Shaping a minibinder against the ferric uptake regulation protein

The target was the ferric uptake regulation protein, a bacterial regulator of genes involved in iron supply.

Target sequence: MSSQKKQYIETLNQYLSTKGLKKTHQRDVICNIFFAPPHRHYRIEDILEKSRKEDSTISYATVYRTLMLLVEAGLATQRHFGKGQSLFESVASHHHDHLICTQCGVIIEFENDAIEKLQESVAKKHNFKLTNHKMELYGLCHKCK

Starting binder, 79 residues: QKIKLSDFELKVKFMELADIVLHEYGISREEFEKLLSKKYKKIKDKIFQKIMDAFSNPNKYDDEEFDKLFDKFVKELLQ

The two are predicted to dock like this:
């Protein structure tokens, strides 16, 4: 767990080096929080609150930019829900797919082996080697249907 | 090189910009949209393109460069 977190932070720092960007303390604080278990979906505000306990000078913009660098480096995904709120999730998390309520925004995470087998079957039929997938199913949850 | 964004990508980046403005300066999204539409012509050709470039290319600007650019953008907006 801490070895995996260290590995992701190293990957980001290598990526930044290729772009001429320096490692910063504030970015390390943010990444330690983002990759720490338990895995969850983070709003920028969630990361900001936690990171400011370590360094009160961390700004919203610094958190946003760090998370976007993680997305660009392939270490995080960004999703937009409702009126522009972003959720960020580490690619290191368990494979899971999402049911998303279009009315209240609740997210239900799931895994289904049969769906995965069908995805492999489709890829095989088209002579693809699958390396990853993301699936989001939009609808209405129990409370909103 | 100037980056061309689809209408969807532009809307997403605008919403991200508005969130930063809200949290850093306390300006609501509605107020920000008003200010931007009033100042749109003045800002669009110079600073707005730079700020949108920085949002689309986070690896191109370090934090100090971004903060200076963002502060300049907000000053232009509030002028």
């Amino acid at each position: 767990m801490s070895s995996q977190k260290k590995q992701y932070i190293e990957t980001l720092n290598q990526y930044l080096s290729t772009k001429g960007l320096k490692k910063t303390h504030q970015r390390d604080v943010i990444c330690n929080i983002f990759f720490a278990p338990p895995h969850r979906h983070y709003r920028i505000e969630d990361i900001l609150e936690k990171s400011r306990k370590e360094d009160s000078t961390i700004s919203y913009a610094t958190v946003y930019r760090t998370l976007m660098l993680l997305v660009e480096a392939g270490l995080a995904t960004q999703r937009h829900f409702g009126k522009g709120q972003s959720l960020f999730e580490s690619v290191a998390s368990h494979h899971h797919d999402h049911l998303i309520c279009t009315q209240c925004g609740v997210i239900i995470e799931f895994e289904n082996d049969a769906i995965e087998k069908l995805q492999e079957s489709v890829a095989k039929k088209h002579n693809f080697k699958l390396t990853n997938h993301k699936m989001e199913l939009y609808g209405l949850c129990h409370k909103c249907k | 090189q100037k980056i061309k964004l689809s209408d969807f990508e532009l809307k997403v980046k605008f919403m991200e910009l508005a969130d930063i403005v809200l949290h850093e300066y306390g300006i609501s999204r509605e107020e920000f949209e008003k200010l931007l539409s009033k100042k749109y012509k003045k800002i669009k050709d110079k600073i707005f393109q730079k700020i949108m470039d920085a949002f689309s290319n986070p690896n191109k600007y370090d934090d100090e460069e971004f903060d200076k650019l963002f502060d300049k953008f907000v000053k232009e907006l509030l002028q």

The site centered on a helical stretch of the target bearing Tyr60, Ala61, Tyr64, Arg65, Met68, Leu69 and Glu72. Around it lay Tyr15, Lys19 and Arg27 in helices, Gln78 and His80 in a strand, and Lys83 and Gly84 in a loop. The binder met this surface with its first and third helices, the loop after the third, and its fourth helix.

All structures and changes in binding described here were computed, and none was measured. Each mutant was compared with the baseline, the best design up to that point. Replacements always refer to the binder.

Phe55Met, in the third helix, raised predicted affinity sharply. Both side chains packed against the target's Tyr64, and a hydrogen bond from binder Asn59 to target Tyr15 disappeared, so the contacts did not explain the gain. Flexible methionine may have fitted beside the tyrosine more easily than a rigid ring. This mutant became the baseline.

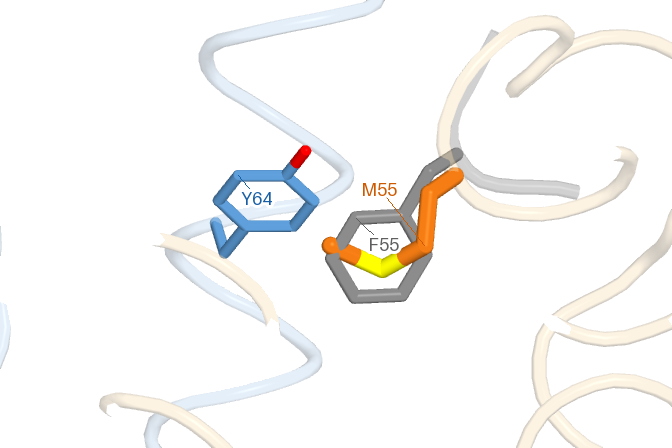
Phe55Met beside target Tyr64, with the old side chain in gray, the new one in orange and the target in blue. In every panel, a dashed line is a polar contact in that particular model; the text goes by what most predictions agree on, which may be fewer bonds.

Glu24Arg + Tyr61Phe + Phe66Lys was a far poorer predicted binder. In the baseline, Glu24 of the first helix had hydrogen bonded to the target backbone at Tyr60 and Ala61, while the backbone of binder Tyr61 and the ring of Phe66 had engaged target Arg65. The mutant could not be placed reliably on the target. Losing the carboxylate and putting lysine near an arginine were both plausible causes.

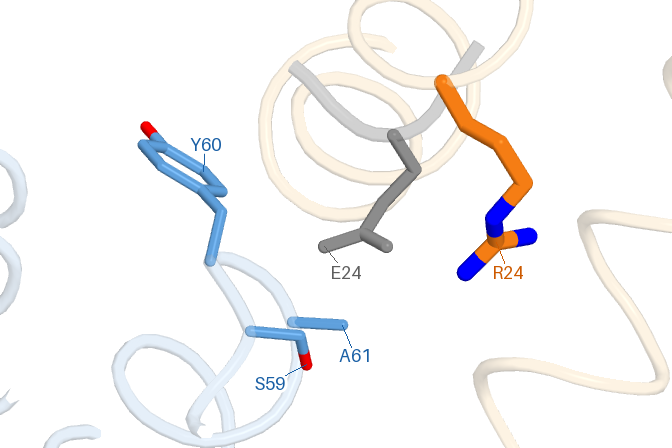
Glu24Arg near target Ser59, Tyr60 and Ala61, with the mutant laid onto the earlier design's pose.

The calculation favored Gln1Gly + Asp19Asn + Asn59Ser. Position 1 stayed clear of the target, and Asn19, in the first helix, rested on target Tyr60 as aspartate had. In the loop, Ser59 preserved the contact with target Lys19 and the hydrogen bond to Glu72, and added a backbone bond to that glutamate. Binder Phe66 also reached Tyr64. A smaller serine may have let the loop settle closer, although no replacement was tested alone. All three were carried forward.

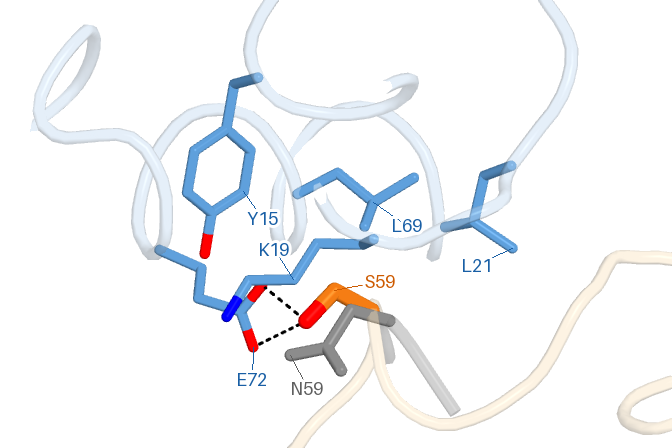
Asn59Ser among target Tyr15, Lys19, Leu21, Leu69 and Glu72.

Val12Ile + Glu33Asp + Asp62Thr left predicted affinity about the same. Ile12, in the first helix, packed on target His80 much as valine had, and position 33, in the second, made no lasting contact. Thr62, in the loop, leaned on target Leu21, which aspartate had only grazed, while binder Phe8 lost touch with His80. The baseline was retained.

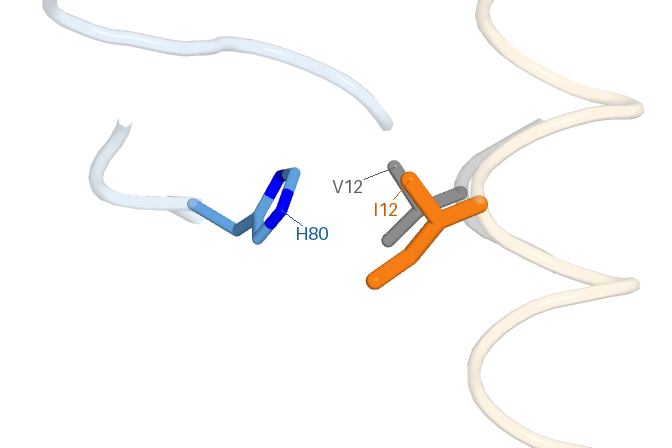
Val12Ile next to target His80.

Arg29Lys made no appreciable difference in silico. Neither basic side chain, on the second helix, held a steady contact with the target. Binder Ser59 lost its backbone bond to target Glu72 without evident cost, suggesting that this bond was dispensable.

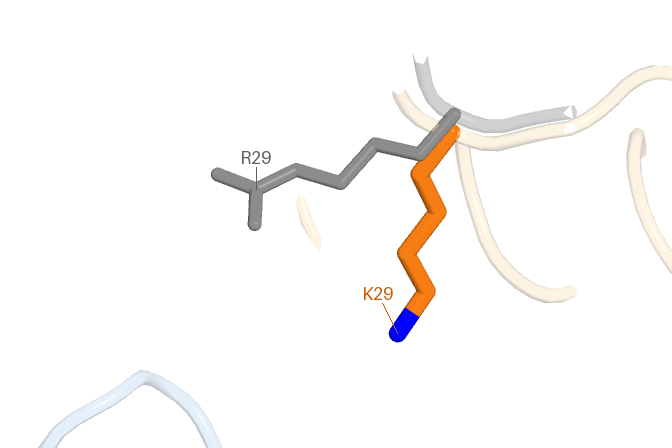
Arg29Lys, with no target residue close enough to be drawn.

With Glu33Asp alone, the modelled interaction was essentially unchanged. Shortening the side chain preserved its charge, and neither form engaged the target.

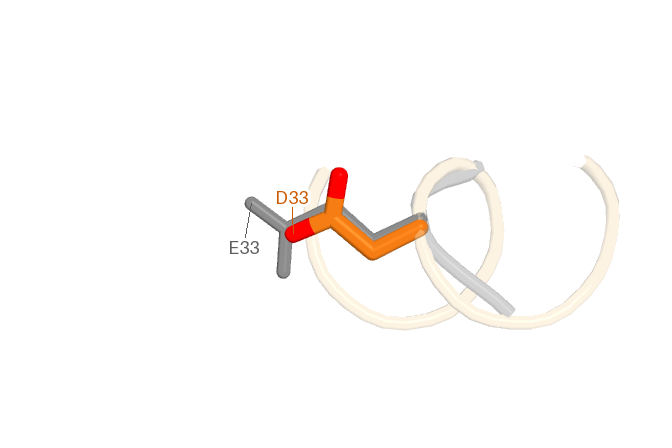
Glu33Asp, with the old binder laid onto the new pose and no target residue near enough to be drawn.

Asp62Met was likewise neutral in the calculation. Aspartate had brushed the target's Leu21 and Arg65, and methionine did little more, though it also skimmed Gly20. Binder Phe8 again left His80. The added hydrophobic length apparently found no pocket to fill.

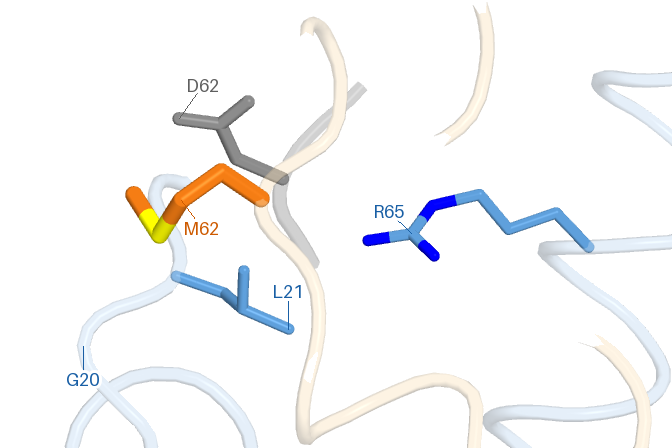
Asp62Met near target Gly20, Leu21 and Arg65.

Glu24Arg + Pro58Leu underperformed in silico. Arg24 lost the glutamate's hold on the target backbone and formed nothing in its place. In the loop, Pro58 had lain against target Met68, Leu69 and Glu72, with a backbone bond to Arg65. Leucine packed on Arg65, Met68 and Leu69 and moved that bond to Glu72. Both mutants containing Arg24 had now fared poorly, which cast suspicion on it without clearing the leucine.

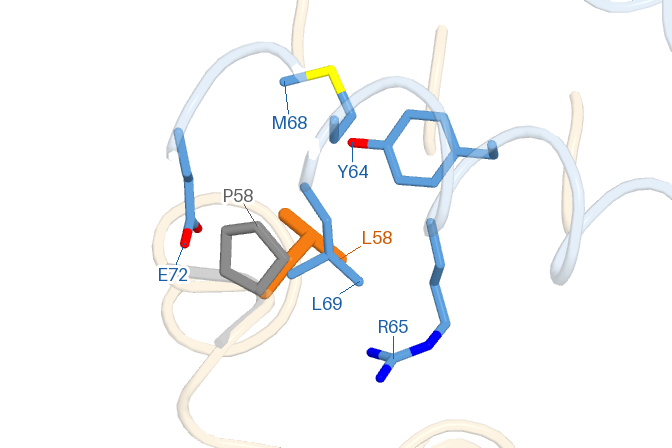
Pro58Leu against target Tyr64, Arg65, Met68, Leu69 and Glu72.

Asp62Thr on its own was neither favored nor disfavored by the calculation. Threonine again packed on target Leu21, but this peripheral contact seemed to be worth little. Position 62 had now accepted acidic, hydrophobic and small polar side chains.

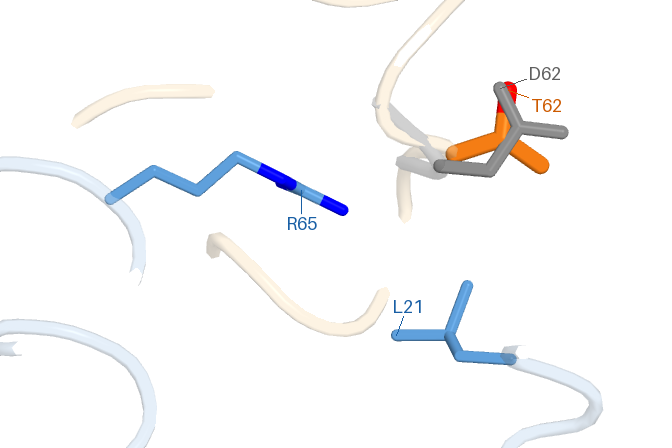
Asp62Thr beside target Leu21 and Arg65.

For Glu16Leu + Ile20Tyr + Ser59Asp, predicted affinity was much lower. In the first helix, Leu16 still touched target Tyr64 but could not reproduce the glutamate's hydrogen bonds to Tyr64 and Gln78. The bulkier Tyr20 lay on Tyr60 and Ala61 instead of Tyr60 and Tyr64. Asp59 traded the bonds to target Glu72 for a salt bridge with Lys19.

Elsewhere, binder Glu24 left target Ala61 and paired with Arg52, binder His23 reached Leu48, and binder Asp67 bonded to the target's Ser59. The binder appeared to have shifted, and its new contacts, salt bridges included, did not make up for the losses.

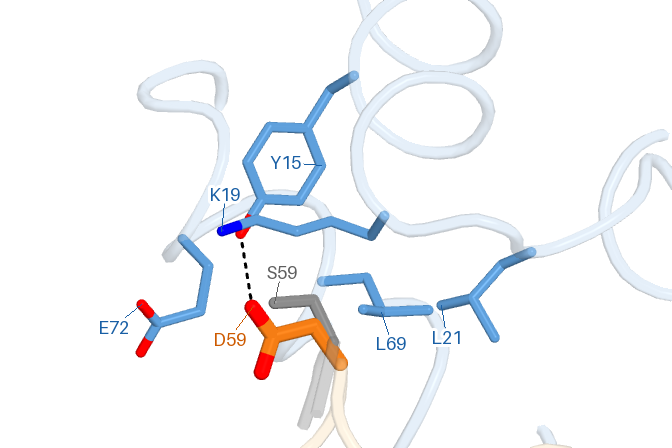
Ser59Asp among target Tyr15, Lys19, Leu21, Leu69 and Glu72.

The modelled interaction weakened with Lys13Ala + Asn19Met + Pro58Met. Ala13, in the first helix, gave up a glancing contact with target Tyr64 and Met68, while Met19 stayed on Tyr60. Met58 spread across Tyr64, Arg65, Met68 and Leu69, with backbone bonds to Arg65 and Glu72. Binder Glu16 and Ser59 gained hydrogen bonds, but Phe8 and Phe66 lost packing. The contacts pointed to no single cause.

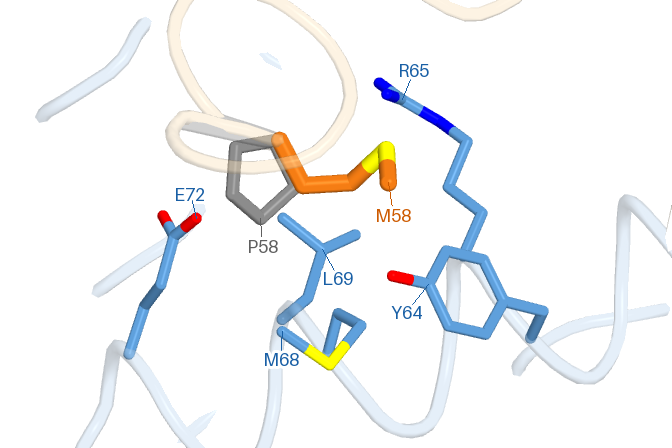
Pro58Met over target Tyr64, Arg65, Met68, Leu69 and Glu72.

Met55Leu + Asn57Arg + Pro58Met performed about as well as the baseline in silico. Leu55 packed on target Tyr64, which methionine touched only lightly in this baseline, and loop position 57 remained at the fringe of Glu72. Met58 made the same broad contacts as before, while binder Met15 and Asn19 engaged target Lys83 and Gly84, respectively. Methionine at 58 was thus tolerable in this company, hinting that the preceding loss involved position 13 or 19.

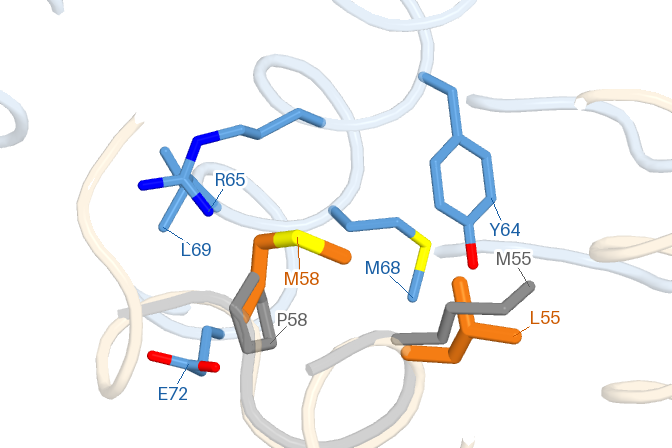
Pro58Met and Met55Leu with target Tyr64, Arg65, Met68, Leu69 and Glu72.

Asn19Leu + Met55Lys was strongly disfavored by the calculation. The contacts changed little: Leu19 rested on target Tyr60, Lys55 grazed Tyr64 and Met68, binder Glu16 gained a bond to Ser86, and Phe66 left Tyr64. A charge beside those largely nonpolar target residues may have been costly. Position 19 may also have needed a polar group, since both mutants with a hydrophobic residue there had fallen behind.

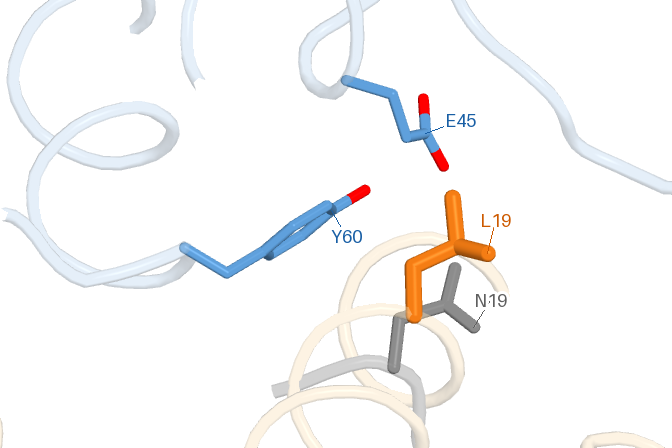
Asn19Leu near target Glu45 and Tyr60.

Tyr61Trp had no clear effect on predicted affinity. This loop residue bonded to target Arg65 through its backbone, which the larger ring left intact.

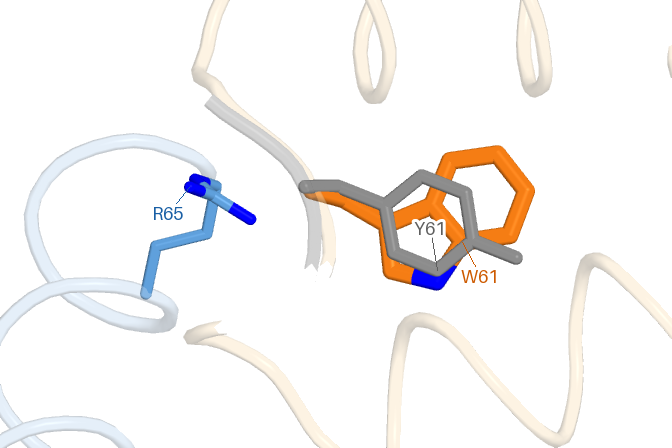
Tyr61Trp beside target Arg65.

Ile20Val + Asp63Ser + Phe66Leu was a poorer predicted binder. Val20 still contacted target Tyr60 and Tyr64. In the fourth helix, however, Ser63 lost the aspartate's salt bridges to target Arg27 and Arg65, and Leu66 kept Arg65 but no longer reached Tyr64. Binder Ser59 also lost its backbone bond. Removing the acid from between the arginines seemed the likeliest cause, although thinner packing could have contributed.

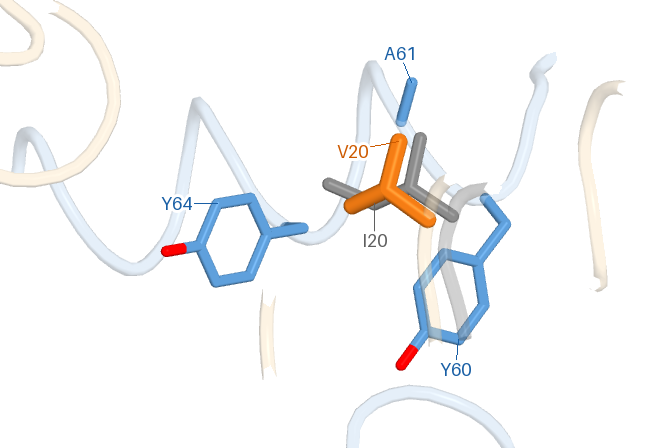
Ile20Val against target Tyr60, Ala61 and Tyr64.

Glu16His + Tyr61Lys lowered predicted affinity. His16 still packed on target Tyr64 but bonded to Ser86 instead of Tyr64 and Gln78, while Lys61 kept the backbone bond to Arg65. Binder Ile20 slid from Tyr64 to Ala61, and Glu24 lost its packing there. As with Leu16, removing the glutamate accompanied a rearrangement along the first helix, though a lysine near Arg65 may also have been unfavorable.

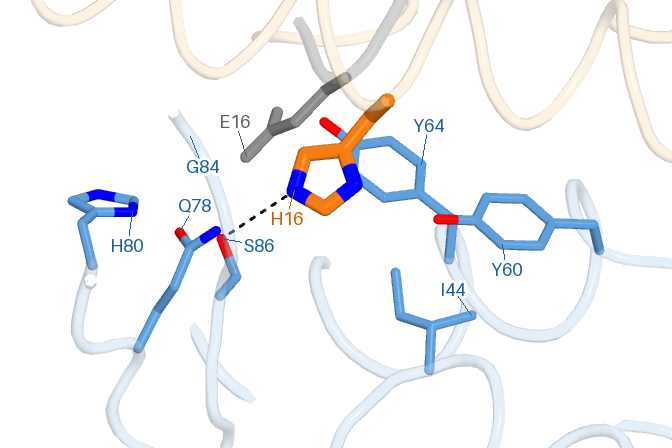
Glu16His among target Tyr60, Tyr64, Gln78, His80 and Ser86.

Ser56Val + Leu69Ile outperformed the baseline in silico. Neither position, in the third and fourth helices respectively, contacted the target steadily before or after. Binder Met15 gained packing on target Lys83 and Asn19 bonded to the backbone of Gly84, while Phe8, Phe66 and the Ser59 backbone lost contacts. The same gains had appeared in a neutral mutant, so they did not settle the explanation. An indirect effect on the binder's own packing was possible. Both replacements were kept.

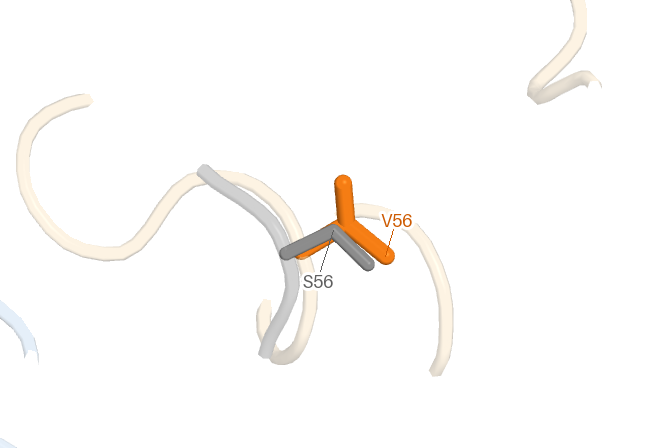
Ser56Val, with no target residue close enough to be drawn.

This mutant was the best design overall, carrying Gln1Gly + Asp19Asn + Phe55Met + Ser56Val + Asn59Ser + Leu69Ile. Its predicted affinity was far higher than that of the starting binder, and its interface was modelled with confidence. In that model, binder Arg29 also reached target Lys83.

Final sequence: GKIKLSDFELKVKFMELANIVLHEYGISREEFEKLLSKKYKKIKDKIFQKIMDAMVNPSKYDDEEFDKIFDKFVKELLQ

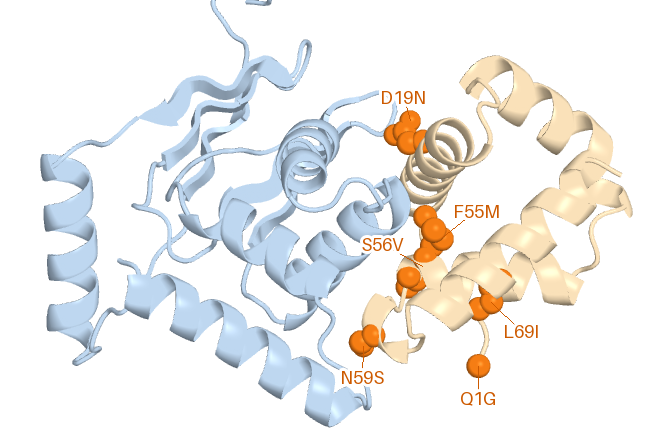
The final complex, with the target in pale blue, the binder in pale orange and side chains that differ from the start as orange spheres.

Taken together, the predictions favored nonpolar packing around the target's Tyr60 and Tyr64, supplied by binder Ile20, His23 and especially methionine at 55, the only replacement that helped on its own. They also favored keeping acids at specific anchors: Glu16 for target Tyr64 and Gln78, Glu24 for the backbone of Tyr60 and Ala61, and Asp63 for Arg27 and Arg65. The preferred loop placed Pro58 on target Met68 and Leu69 and a small, neutral Ser59 by Glu72, with aromatic Phe66 nearby on Arg65 and polar Asn19 on the first helix reaching Gly84.

Binder positions 33 and 62 were permissive, and conservative replacements at 12, 29 and 61 changed little. The calculations argued against removing the anchoring acids, placing lysine at 55, 61 or 66, making 19 hydrophobic, or introducing a bulky ring at 20 or an acid at 59. Those cautions came from combined replacements, so each individual penalty remained an inference.